Interviewer: This site on a DUF695 domain-containing protein from Erythrobacter combines a strand's backbone hydrogen-bonding groups, hydrophobic helical residues and scattered charges. How does a 93-residue minibinder accommodate that mixture?

The target: MSGSGIFPSDQWALASGETENGLIIARFRSGQPSDADRALFNKLVLVRWSFEAREGSGLPTNAAMAAMDEFEDRILEASDADKWWGSGVAIVTRDGTREWRFYTPDVDSFVQEFSAALRGLGPYPLELQAFDDPDWNGFSEIRAMTKPA

The starting binder: SRIVDVEVDKNGNVEIEVTMGDIEITVRIDENDDVTIEIDSGDHEVTVSLVDLDRDSGYALLRIDTPKRLLYILVVVPAADDEDVKKTTTFPD

A model of the two together, with the target as the first chain:
Amino acid sequence: MSGSGIFPSDQWALASGETENGLIIARFRSGQPSDADRALFNKLVLVRWSFEAREGSGLPTNAAMAAMDEFEDRILEASDADKWWGSGVAIVTRDGTREWRFYTPDVDSFVQEFSAALRGLGPYPLELQAFDDPDWNGFSEIRAMTKPA
Amino acid sequence: SRIVDVEVDKNGNVEIEVTMGDIEITVRIDENDDVTIEIDSGDHEVTVSLVDLDRDSGYALLRIDTPKRLLYILVVVPAADDEDVKKTTTFPD
Repeated sequence: MSGSGIFPSDQWALASGETENGLIIARFRSGQPSDADRALFNKLVLVRWSFEAREGSGLPTNAAMAAMDEFEDRILEASDADKWWGSGVAIVTRDGTREWRFYTPDVDSFVQEFSAALRGLGPYPLELQAFDDPDWNGFSEIRAMTKPA
Repeated sequence: SRIVDVEVDKNGNVEIEVTMGDIEITVRIDENDDVTIEIDSGDHEVTVSLVDLDRDSGYALLRIDTPKRLLYILVVVPAADDEDVKKTTTFPD
């Protein structure tokens, strides 16, 4: 039994690159959900954590990374255990911000379960922004970060 | 960018100010958790609600609904300890 929510397996790819604004690091799911699940999970939620970037690398400090790992482990474990509220698809670090991307059938339900899953942790400085995204463009653009052939 | 300013006084009264371009939102939560929300949005239609307050975890959850987007901000609410506390958080575009 995979702990991957609506994805066929719990497999992630890693990509990195440099832009004029610094380093980008992305982790994203390797597979695709079924057409039915993609149609149901048609809301994109961006969860953003702003951090003070280290000079040179632009990455979080070790302390910030540890806090982000704690947050990520809790949230992905909770969402993978009960797919009905959300499914994490990508994590992007760039420009002093780490961003976790989720898809959900219902934004308000997602936020309620998200908040409940964080109880007893943090506090963490988070912003969530939601969009209708029935075509899953928010996932496709992350996967396209590797150069197309 | 989005700028979130939080002030907590020694009695536990909280004031949250969110600045988003032309939109300014002030949320006041008194020590009894009674809430007042003021919105200065000009011609923008903006709805703001306090969805949750968890003083033990140090969070306040704001829902901000605009014509362009739906935002939730988990505002860090520090504990007051004999002195007023102020914290600013910025979320870049």

Designer: It pairs its seventh strand with target Leu126, Leu128 and Ala130, while its side chains reach the neighbouring helix and loops. Every structure and outcome here is a computational prediction, with no measurement behind it.

Interviewer: Binder Leu61, on strand six, rests against target Val111. Briefly, Leu61Val and binding?

Designer: It greatly impairs predicted binding, so the start remains the working design. No reliable bound arrangement emerges. The shorter, beta-branched valine may pack poorly here.

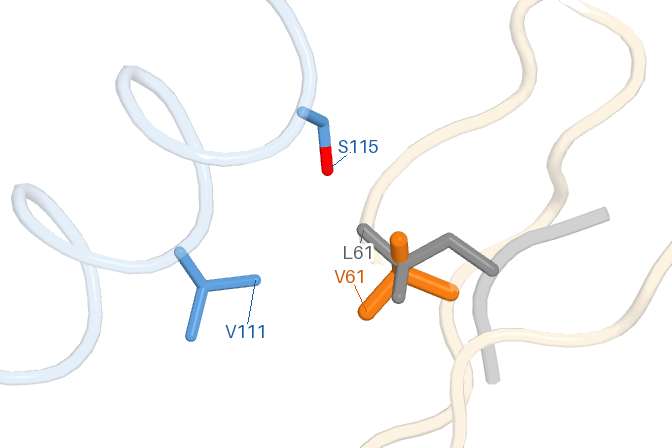
Leu61Val near target Val111 and Ser115, with the old side chain gray, the new one orange and target residues blue. These views use one predicted model apiece and draw its polar contacts as dashes; some don't hold up in repeat predictions, and the text doesn't count them.

Interviewer: Binder Leu71, on strand seven, lies across target Glu127 and Gln129. Is Leu71Tyr neutral for binding?

Designer: No, it's predicted to be beneficial and joins the working design. Tyrosine keeps both partners, binder Arg69 gains target Phe131, and binder Leu61 loses target Val111. A broad ring with a polar tip may suit these long polar neighbours better.

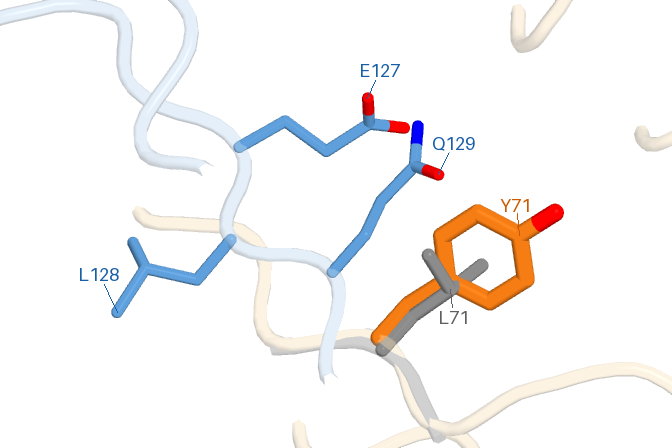
Leu71Tyr beside target Glu127, Leu128 and Gln129.

Interviewer: Binder Pro78, in a loop, has no consistent target contact. How would Pro78Thr change engagement?

Designer: Modelled engagement is about the same, and proline stays. Threonine only grazes target Pro123, while binder Val76 gains target Tyr124. The position seems peripheral.

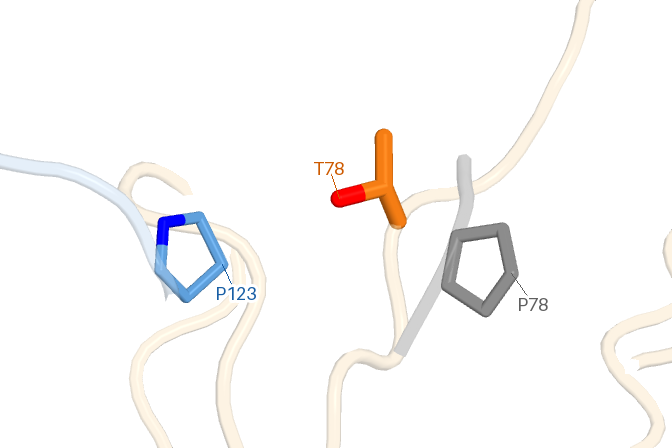
Pro78Thr near target Pro123.

Interviewer: Binder Leu74, on strand seven, meets target Leu126 through packing and a backbone hydrogen bond. Would you expect Leu74Met to loosen the hold?

Designer: No, the predicted hold tightens, and methionine is kept. It preserves those contacts and reaches target Phe114, probably because its longer, flexible chain fits the hydrophobic space between strand and helix.

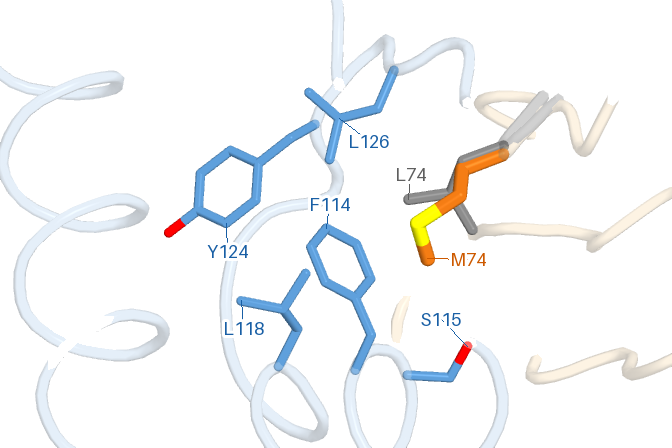
Leu74Met among target Phe114, Leu118 and Leu126.

Interviewer: Binder Arg28, on strand three, makes no lasting contact with the target. What does Arg28Glu do for binding?

Designer: Essentially nothing in the prediction, so arginine stays. Glutamate finds no partner either, and the charge reversal is probably too remote to matter.

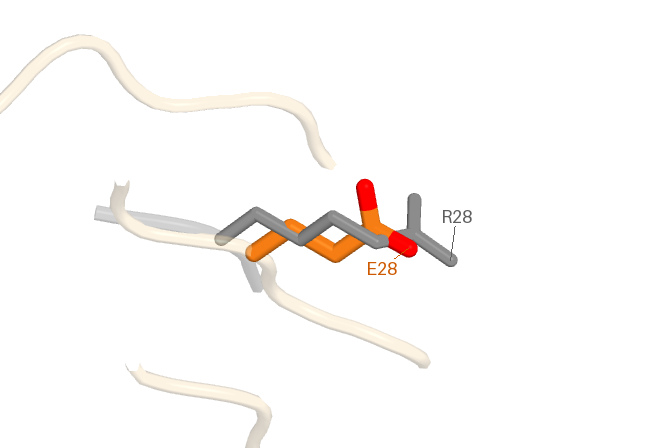
Arg28Glu, with no target residue close enough to draw.

Interviewer: Binder Leu70, on strand seven, touches target Ala130 and pairs with its backbone. Is Leu70Phe a neutral substitution?

Designer: No, it's predicted to be severely detrimental, and leucine stays. The complex can't be modelled with confidence, so crowding by the rigid ring is only a guess.

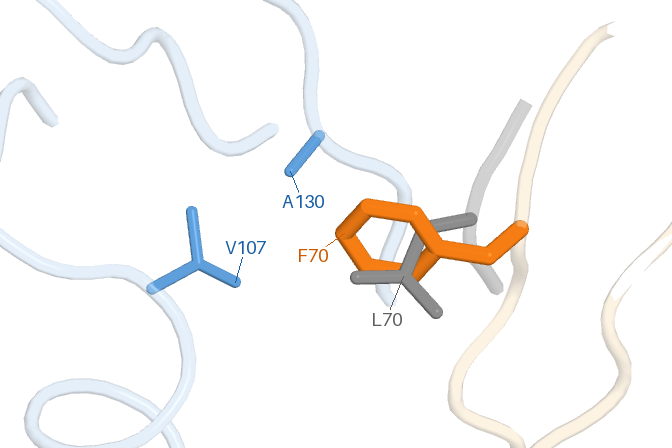
Leu70Phe near target Val107 and Ala130.

Interviewer: Binder Tyr72, also on strand seven, hydrogen-bonds to target Asp108, contacts Val111 and pairs with Leu128's backbone. How would Tyr72Ala change engagement?

Designer: It weakens computed engagement sharply and is dropped. Alanine keeps the pairing and touches target Leu128, but loses the helix. Binder Met74 gains target Tyr124, while binder Tyr71, Val76 and Pro92 lose contacts. Removing the ring probably leaves a cavity.

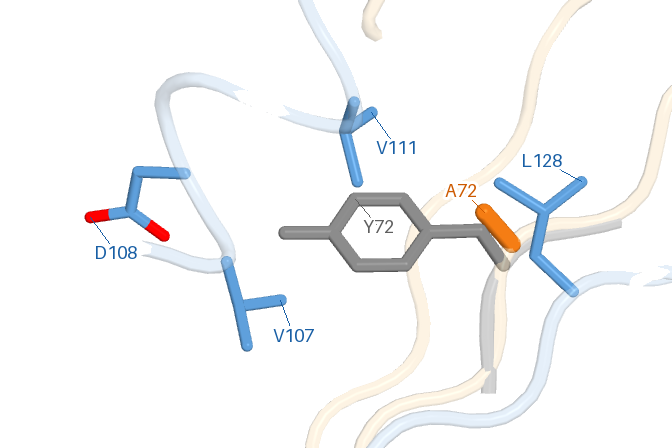
Tyr72Ala with target Val107, Asp108, Val111 and Leu128.

Interviewer: Starting from that same tyrosine, spanning the target's helix and strand, would Tyr72Asn loosen the hold?

Designer: Yes, the modelled hold loosens greatly, so tyrosine stays. Asparagine retains target Val111 and the backbone pairing but misses Asp108. Binder Leu70 loses its packing against target Ala130, though binder Met74 gains target Leu118. A small polar amide seems a poor replacement for a ring.

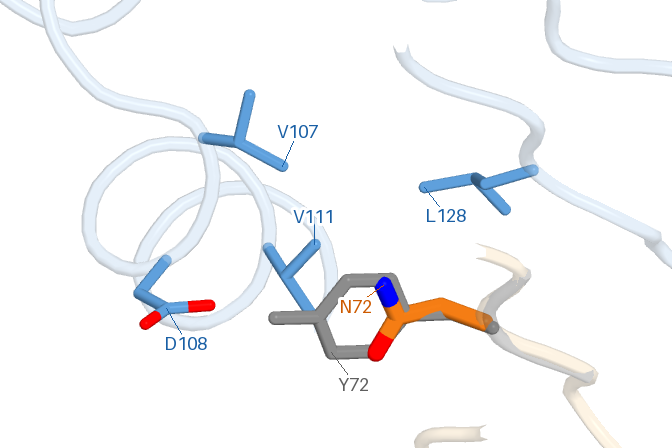
Tyr72Asn with target Val107, Asp108, Val111 and Leu128.

Interviewer: Asp93, at the binder's C-terminus, hydrogen-bonds through its backbone to target Arg48. Briefly, Asp93Val and binding?

Designer: Predicted binding is much worse, and aspartate stays. Valine merely brushes target Arg48, and binder Pro92 loses its bond to that arginine, although binder Arg2 gains packing with target Glu127. A negative side chain may help settle the tail near the arginine.

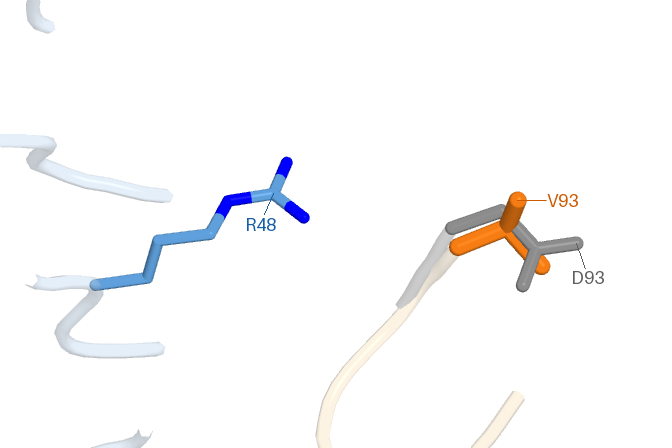
Asp93Val beside target Arg48.

Interviewer: Binder Met74 contacts target Phe114 and Leu126, pairing with the latter's backbone. Is Met74Pro neutral?

Designer: No, it's highly detrimental in the prediction and is discarded. Proline still touches target Leu126 but loses Phe114 and the hydrogen bond, and binder Arg69 and Val76 lose contacts too. Proline has no backbone amide hydrogen, which likely disrupts the strand pairing.

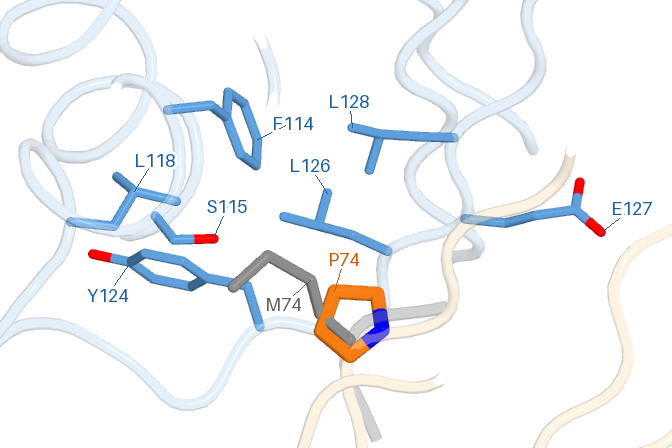
Met74Pro among target Phe114, Leu118 and Leu126.

Interviewer: Return to binder Asp93 and its backbone bond to target Arg48. How would Asp93Trp change engagement?

Designer: Expected engagement weakens greatly, so aspartate remains. Tryptophan lies against target Arg48, Ser50, Thr97 and Glu127, hydrogen-bonding to the last, which binder Arg2 also comes to rest on. However, binder Tyr71, Val76 and Thr90 lose contacts. As with valine, the missing charge may matter, and the bulk may displace neighbours.

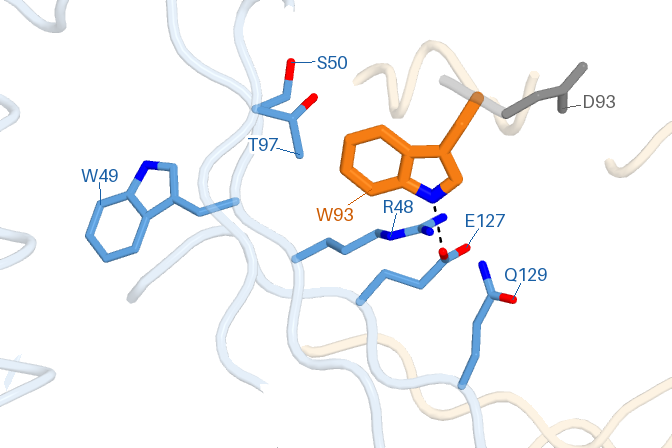
Asp93Trp with target Arg48, Ser50, Thr97 and Glu127.

Interviewer: Binder Tyr72 still bonds to target Asp108, touches Val111 and pairs with Leu128. Would you expect Tyr72Phe to loosen the hold?

Designer: No, it tightens the predicted hold and enters the working design. Phenylalanine gives up the Asp108 bond, keeps the pairing and nestles against target Val107, Val111 and Leu128. Taken with alanine and asparagine, this suggests that the ring matters and the hydroxyl is dispensable.

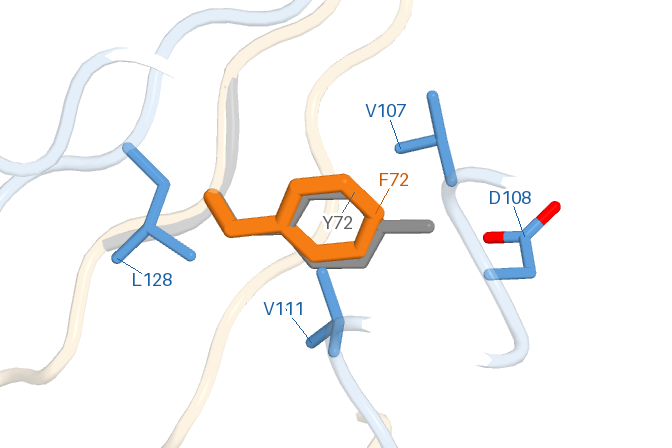
Tyr72Phe with target Val107, Asp108, Val111 and Leu128.

Interviewer: Binder Thr89, on strand eight, just skims target Pro125. What about Thr89Asn and binding?

Designer: It impairs computed binding severely, so threonine stays. Asparagine skims the same proline. Binder Arg2, Val76 and Phe91 gain contacts, but binder Phe72 loses packing with target Val107 and Leu128, and binder Ser57 loses its bond to target Gly120. The local contact doesn't explain this; perhaps threonine's preference for strands supports the binder's sheet.

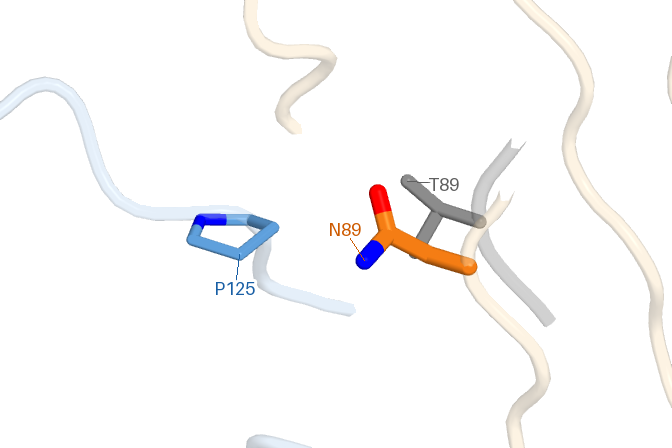
Thr89Asn near target Pro125.

Interviewer: Binder Pro92, in the tail, makes a backbone hydrogen bond to target Arg48. Is Pro92His neutral?

Designer: No, it's modelled as beneficial and is carried forward. Histidine's backbone bonds to target Arg48 and Ser50, and the residue sits against Ser50 and Gly96, hydrogen-bonding to the glycine's backbone. Binder Asp93 also gains a backbone bond to target Arg48. A freer backbone and a polar ring probably anchor the tail better.

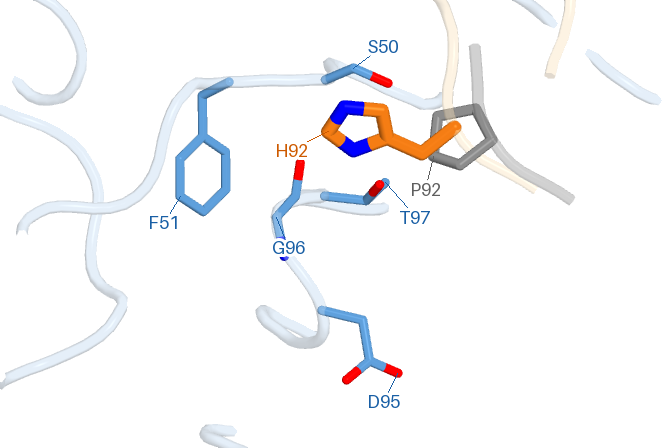
Pro92His near target Ser50, Gly96 and Thr97.

Interviewer: Binder Phe91, on strand eight, covers target Pro125, Leu126 and Glu127. How would Phe91Tyr change engagement?

Designer: It weakens predicted engagement, and phenylalanine stays. Tyrosine touches the same residues, so the contacts offer no explanation. Its hydroxyl may be partly buried without a partner.

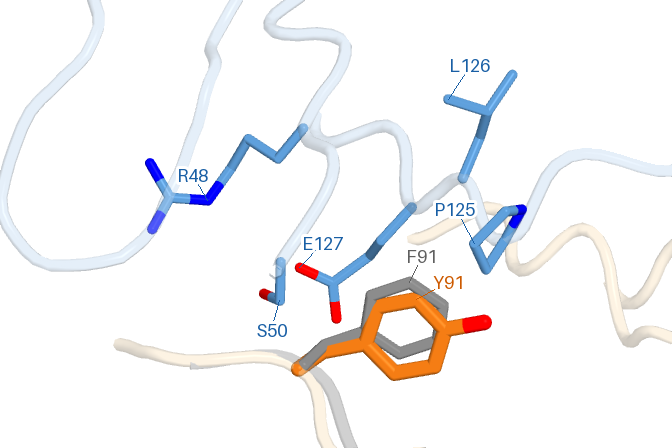
Phe91Tyr with target Pro125, Leu126 and Glu127.

Interviewer: Binder Phe72 contacts target Val107, Val111 and Leu128, and pairs with the leucine's backbone. Would Phe72Ile loosen the hold?

Designer: Yes, the expected hold is far looser, so phenylalanine remains. Isoleucine keeps the pairing, but its side chain meets only target Val111. Hydrophobicity apparently isn't enough without the ring's reach and shape.

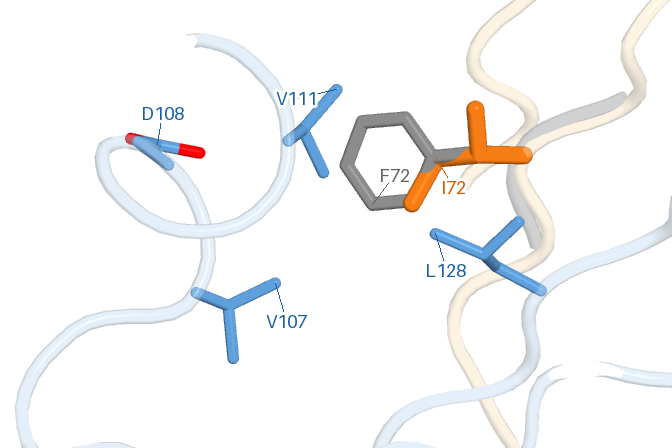
Phe72Ile with target Val107, Asp108, Val111 and Leu128.

Interviewer: Which design comes out best across the trials?

Designer: The one carrying Leu71Tyr, Tyr72Phe, Leu74Met and Pro92His. Its interface is confidently modelled, and it is predicted to be far better than the start.

Its sequence: SRIVDVEVDKNGNVEIEVTMGDIEITVRIDENDDVTIEIDSGDHEVTVSLVDLDRDSGYALLRIDTPKRLYFIMVVVPAADDEDVKKTTTFHD

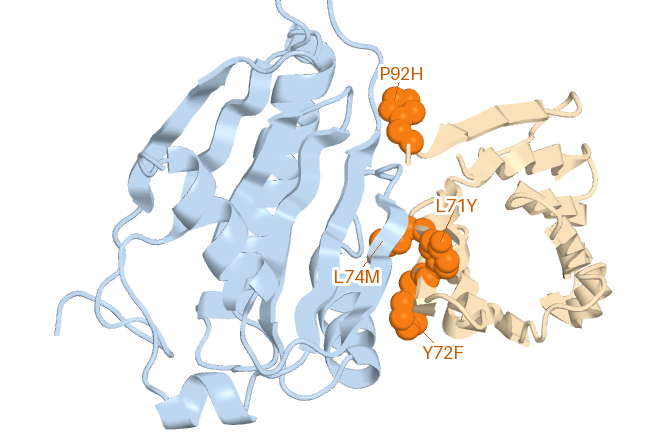
The final complex, with the target pale blue, the binder pale orange and side chains that differ from the start as orange spheres.

Interviewer: What does this target want from a binder?

Designer: The predictions favor an unbroken strand paired with target Leu126, Leu128 and Ala130. Along it, they favor phenylalanine at binder position 72 against the helix's valines, flexible methionine at 74 reaching target Phe114 and Leu118, and tyrosine at 71 across target Glu127 and Gln129. Near the binder's end, they prefer phenylalanine at 91, hydrogen-bonding histidine at 92 and acidic aspartate at 93. Modelled salt bridges to target Asp108, Arg119 and Glu127 surround this core, though no trial tests them directly.

In the binder, the predictions argue against proline at 74, small or aliphatic residues at 72, a hydroxyl on the ring at 91 and hydrophobic replacements at 93. They also favor keeping Leu61, Leu70 and Thr89, where seemingly modest substitutions carry large predicted costs.